The target is VapC43, a putative bacterial ribonuclease, possibly just one domain of it.

Target sequence: MSFGIDVNILLYASDRSSPWHEKASAFLQRCAAGSEVFCIAWVTAQSYLRMATHGSIFAQPLSADEAAGNVEALLALPHCRALWEDEGFWEVYR

The site is mostly helical. Target residues L10, A13, L28, A32, A33, A73, L74, A76, L77 and P78 offer nonpolar surface, while S14, R16, H21, S25, Q29 and N70 offer polar groups.

The starting design, an 83-residue minibinder: MRKIFVVKFKVNGRLFSIVMIFEDGRVKVYVFDEDDEDYVKEVDIDKEVSSDDIFDVFKVLKEAYKKLGFKDVEILSVEAVEE

Here is the predicted structure of the unmutated complex.
């Protein structure tokens, strides 16, 4: 069975000031060790990159490189899959 | 504050452990083969990292795999030992 990661989990894990920060981080830790495949949809990656780097949303926004690096760190996990048409979209968009 | 992550993983049917020790914005990484007591590798990670950022934990793990040339890694467990 596989499931998609909610963009809010990624945002909470990136935001130390969020009351959900620790729970989101623990959830991602469990995903990394789980036997289930989890997925990052293209729209989720796009939304994360836009929101995590936006000063109106985060008091301490990430740089574009930091946000992209976070997505790439997840995609490097053995059980994480990208749900986009091909890798070319990521390289152009980032 | 010091925090330790232990990751158990499998590569080509062999079991390994990686120990990541985060302290003072740095991380020390040691890799052990579960079936070969003489196998111990230290992996040099030359960047600032925080154990409070789970993405940094994943980035350290990715860099360790890359430097050791491990491919097709199957992660079995990720455990935090101390806070």
């Amino acid at each position: 069975m596989s499931f998609g990661i909610d963009v809010n989990i990624l945002l909470y894990a990136s935001d130390r000031s969020s009351p959900w920060h620790e729970k989101a981080s623990a959830f991602l830790q469990r995903c990394a060790a789980g036997s289930e495949v989890f997925c990052i949809a293209w729209v989720t990656a796009q939304s994360y990159l836009r929101m995590a780097t936006h000063g109106s949303i985060f008091a301490q926004p990430l740089s574009a490189d930091e946000a992209a690096g976070n997505v790439e760190a997840l995609l490097a996990l053995p059980h994480c899959r990208a749900l986009w048409e091909d890798e070319g979209f990521w390289e152009v968009y980032r | 504050m010091r925090k330790i992550f232990v990751v158990k993983f499998k590569v080509n049917g062999r079991l390994f452990s990686i120990v990541m020790i985060f302290e003072d914005g740095r991380v020390k990484v040691y890799v052990f083969d579960e079936d070969d007591e003489d196998y111990v590798k230290e992996v040099d990670i030359d960047k600032e990292v925080s154990s409070d950022d789970i993405f940094d934990v994943f980035k350290v793990l990715k860099e360790a795999y890359k430097k050791l040339g491990f491919k097709d890694v199957e992660i079995l467990s990720v455990e935090a030992v101390e806070e």

All structures here are modeled, so every binding effect is a prediction rather than a measurement. Each variant is made from, and compared with, the best design so far, called the template.

## Variant 1

Problem: Does mutating F to W at position 5 and F to R at position 55 leave binding unchanged?

Solution: No, predicted binding goes down. Binder F5, on the first strand, only grazes target Q29, but F55, on the first helix, rests against target L10, A13, N70 and L74. The variant has no reliable pose. A charge on that largely nonpolar patch may be costly, though this pair cannot separate the two effects.

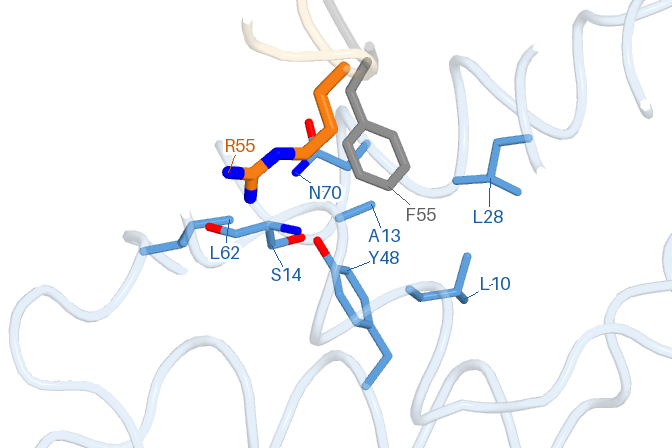
F to R at position 55, overlaid on the template's pose near target L10, A13 and N70, with the old side chain gray, the new one orange and target residues blue. Here and below, any dashes link polar atoms that lie close in one sampled model; the discussion ignores those that don't recur across predictions.

## Variant 2

Problem: What is the expected affinity change for F to D at position 55?

Solution: A decrease. The model again cannot place the binder with confidence. Aspartate probably covers too little of the ring's patch and is expensive to strip of water.

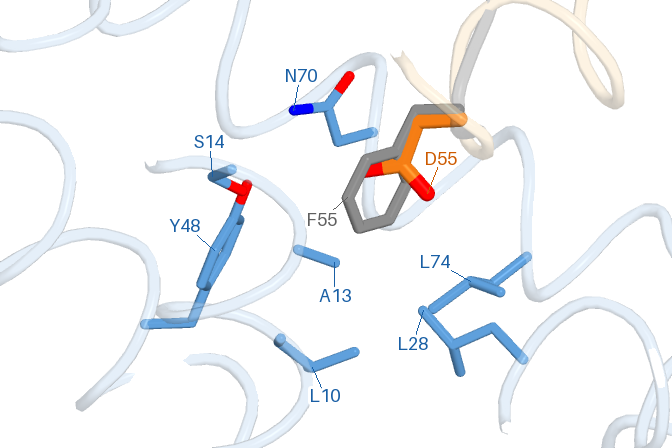
F to D at position 55, overlaid on the template's pose near target L10, A13 and L74.

## Variant 3

Problem: Is F to W at position 5 alone affinity-enhancing, affinity-reducing or neutral?

Solution: Affinity-enhancing, by prediction. The larger ring lies against target Q29, which phenylalanine hardly reaches. Binder I54 also picks up Q29 and binder I75 meets target A32 and A33, although binder V78 loses its backbone hydrogen bond to Q29. This points to R55 as the liability in variant 1. W5 joins the template.

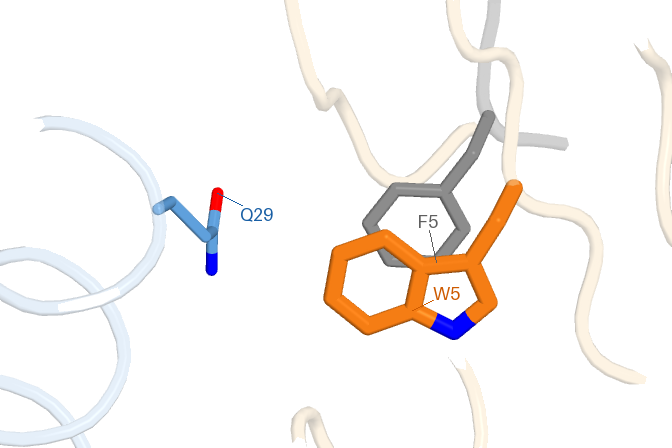
F to W at position 5, beside target Q29.

## Variant 4

Problem: Does F to Q at position 55 leave binding unchanged?

Solution: No, predicted binding falls sharply. In this template the ring touches target A13, S14, L28, N70 and L74; with glutamine, no dependable pose emerges. Even an uncharged polar group seems ill-suited here.

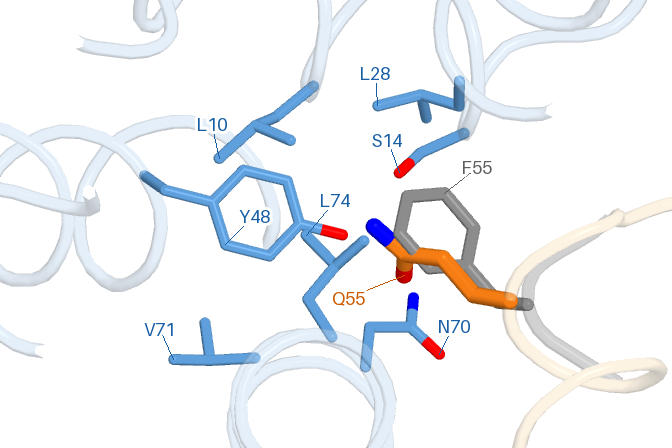
F to Q at position 55, overlaid on the template's pose near target S14, L28 and L74.

## Variant 5

Problem: How is affinity expected to change with K to F at position 62?

Solution: It increases. On the binder's first helix, lysine contacts target A76, whereas phenylalanine reaches both A76 and L77. A ring plausibly suits these nonpolar neighbors better than a charged chain. F62 is carried forward.

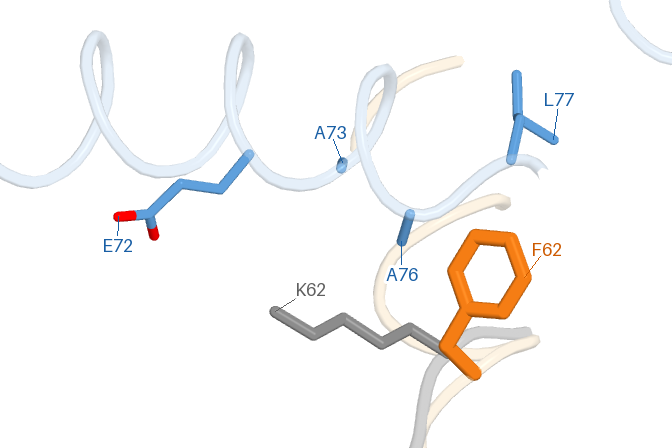
K to F at position 62, near target A73, A76 and L77.

## Variant 6

Problem: Does the variant with D to S at position 53 and E to P at position 79 enhance affinity, reduce it or have no effect?

Solution: It greatly reduces predicted affinity. Binder D53, in a loop, only brushes target A13 and R16, and binder E79, on the fifth strand, brushes target Q29. Such light contacts do not explain why the variant's pose is uncertain. Proline may disturb the strand, but neither mutation is tested alone.

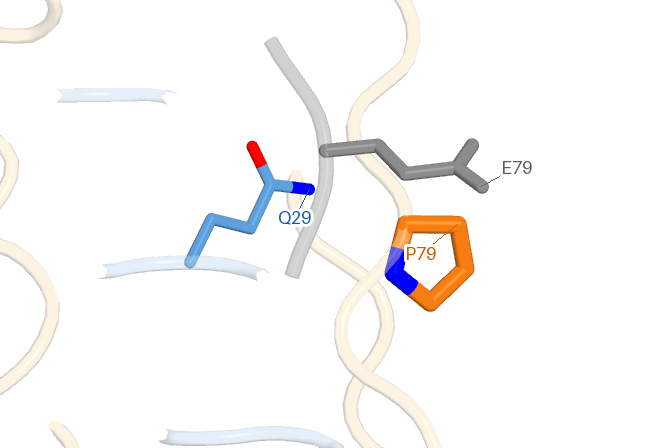
E to P at position 79, near target Q29.

## Variant 7

Problem: Does mutating D to N at position 52 and F to L at position 58 leave binding unchanged?

Solution: No, modeled binding goes up. Binder loop position 52 trades a salt bridge with target R16 for a backbone hydrogen bond to target S25. In the helix, L58 keeps target A73 and L74 but gives up A32 and L77. The pose shifts, and binder K3 leaves the like-charged R16 and hydrogen-bonds to target Q29. The gain may come from this reseating, and neither mutation can claim it alone. Both enter the template.

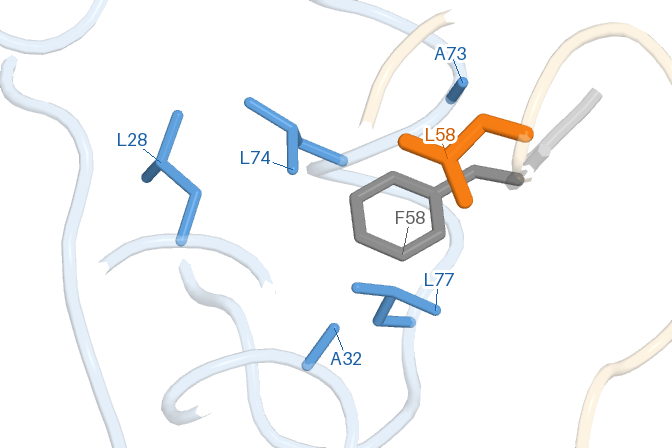
F to L at position 58, among target A32, A73, L74 and L77.

## Variant 8

Problem: What is the expected affinity change for A to I at position 80?

Solution: An increase. Alanine, on the binder's fifth strand, scarcely reaches target A33, while isoleucine sits against both Q29 and A33. The added nonpolar bulk apparently outweighs binder W5 losing touch with target A32 and A33. I80 is kept.

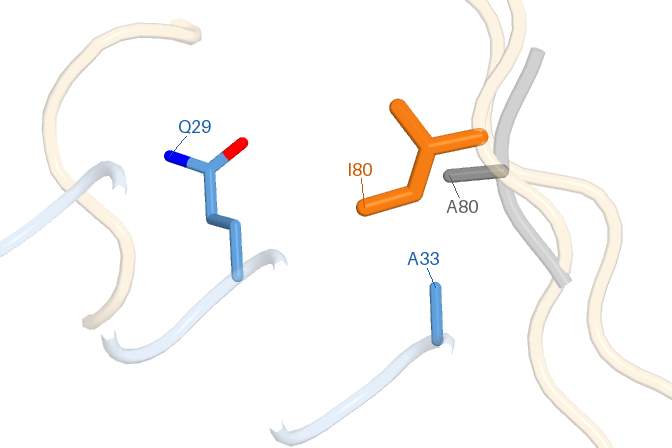
A to I at position 80, beside target Q29 and A33.

## Variant 9

Problem: Is D to F at position 53 affinity-enhancing, affinity-reducing or neutral?

Solution: It is predicted to be affinity-reducing. Binder D53 now lies against target R16 and H21 and forms a salt bridge with R16. Phenylalanine touches the same residues but cannot pair with the charge, which likely contributes to the loss.

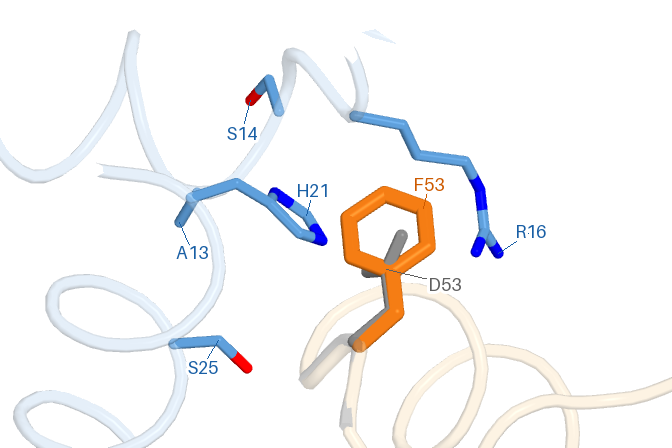
D to F at position 53, near target R16 and H21.

## Variant 10

Problem: Does I to L at position 54 leave binding unchanged?

Solution: No, computed binding goes down. This binder helix position keeps its backbone hydrogen bond to target S25 and its contacts with L28 and Q29, but no longer nestles against S25. The two side chains are isomers, so the position of the branch appears to matter.

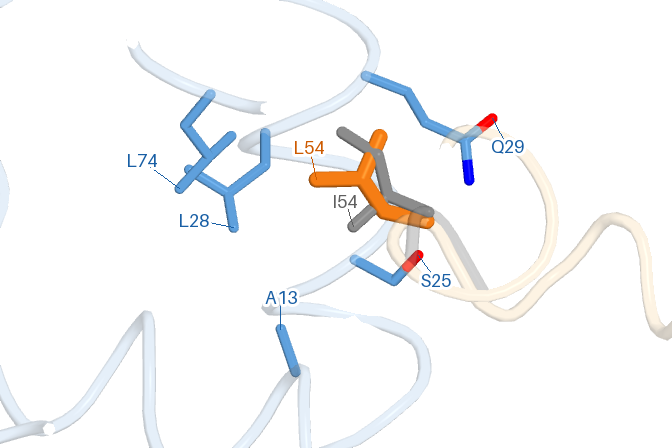
I to L at position 54, near target S25, L28 and Q29.

## Variant 11

Problem: What should happen to affinity with D to E at position 53?

Solution: A decrease is predicted. Glutamate keeps the salt bridge with target R16 and even adds a hydrogen bond to target H21, while binder F55 loses target S14. These contacts give no clear explanation. Charge alone seems insufficient, and aspartate's shorter reach may fit better.

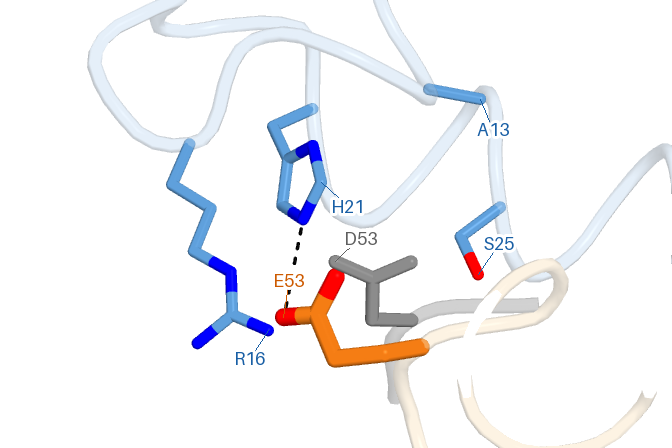
D to E at position 53, near target R16 and H21.

## Variant 12

Problem: Are N to E at position 52 and I to A at position 80 together affinity-enhancing, affinity-reducing or neutral?

Solution: Strongly affinity-reducing, in the model. Binder E52 retains the backbone hydrogen bond to target S25, but binder D53 slips off target H21. A80 loses target Q29 and hardly meets A33, undoing variant 8. That reversal probably explains part of the drop, and the new charge may add to it.

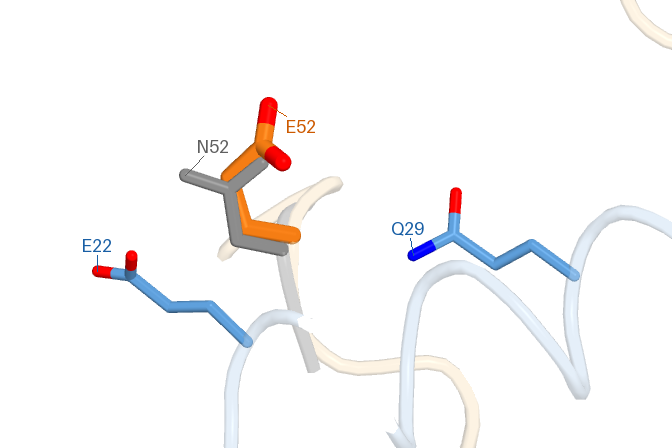
N to E at position 52, near target E22 and Q29.

## Variant 13

Problem: Does I to R at position 75 leave binding unchanged?

Solution: No, predicted binding weakens. Both side chains reach from the binder's fifth strand to target A76 and P78, and arginine adds a hydrogen bond to the A76 backbone. That bond perhaps fails to repay the cost of putting a charge against nonpolar surface.

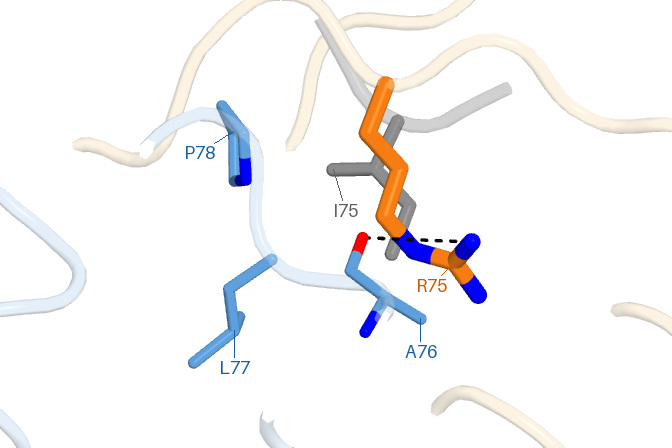
I to R at position 75, beside target A76, L77 and P78.

## Variant 14

Problem: What is the expected affinity change for F to L at position 55?

Solution: A decrease. Leucine holds on to target A13, S14 and N70 but loses L74, and binder D53 sits less closely against target R16. Being nonpolar is apparently not enough without the ring's size and shape.

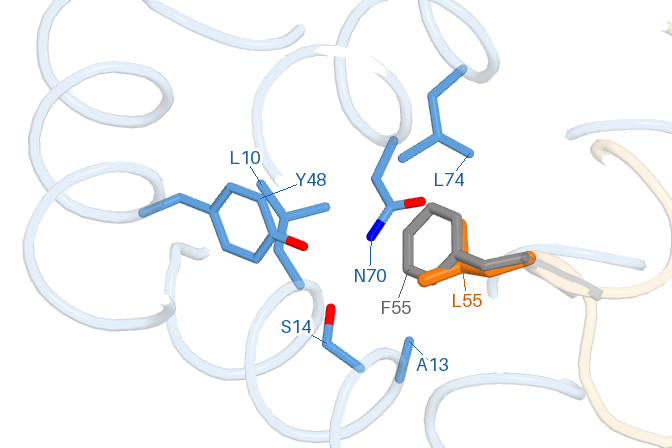
F to L at position 55, near target A13, S14, N70 and L74.

## Variant 15

Problem: Is the variant with K to Q at position 3 and I to V at position 80 affinity-enhancing, affinity-reducing or neutral?

Solution: Predicted affinity is greatly reduced. On the binder's first strand, Q3 preserves the hydrogen bond to target Q29. The shorter V80 keeps target A33 but loses Q29. Binder V78 also leaves A33, and binder D53 loosens against target R16 and H21. The loss cannot be assigned to either mutation alone.

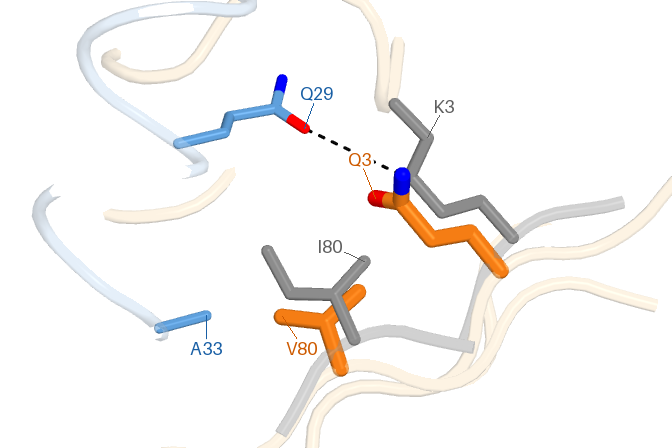
K to Q at position 3 and I to V at position 80, near target Q29 and A33.

## Variant 16

Problem: Does mutating M to G at position 1 and K to R at position 59 leave binding unchanged?

Solution: No, predicted binding goes up. Binder position 1 makes no lasting target contact in either form. In the helix, position 59 exchanges a salt bridge with target E66 for a hydrogen bond to target N70. That is the visible change at the interface, but its effect is not isolated. Both mutations are kept.

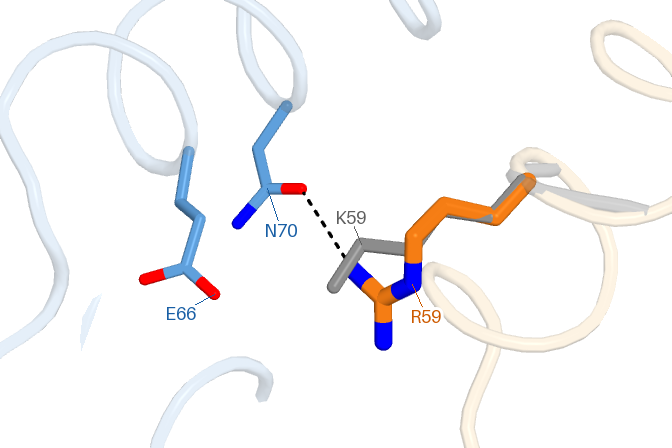
K to R at position 59, near target E66 and N70.

## What the target wants

Variant 16 is the best design overall, with a confidently modeled interface and far better predicted binding than the start. It carries G1, W5, N52, L58, R59, F62 and I80.

Final sequence: GRKIWVVKFKVNGRLFSIVMIFEDGRVKVYVFDEDDEDYVKEVDIDKEVSSNDIFDVLRVLFEAYKKLGFKDVEILSVEIVEE

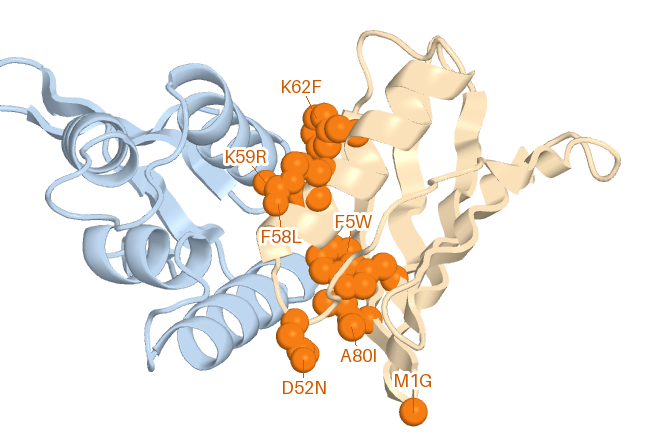
The final complex, with the target pale blue, the binder pale orange and side chains that differ from the start as orange spheres.

The predictions favor a well-fitted nonpolar face on the binder's helix: I54 against target S25, L28 and Q29, an aromatic F55 against target A13, S14, N70 and L74, and F62 over target A73 and A76. On the strands, they favor bulky W5 and I80 at target Q29, and nonpolar I75 at target A76 and P78.

Around this face, the favored polar contacts include a short acidic binder D53 at target R16, alongside binder D56, and hydrogen bonds from binder K3 to target Q29 and binder R59 to target N70. Binder N52, L58 and R59 have support only as parts of paired mutations.

The predictions disfavor polar, charged or smaller side chains at binder position 55, leucine at 54, phenylalanine or glutamate at 53, arginine at 75 and a smaller side chain at 80. An extra hydrogen bond does not by itself improve modeled binding to this site.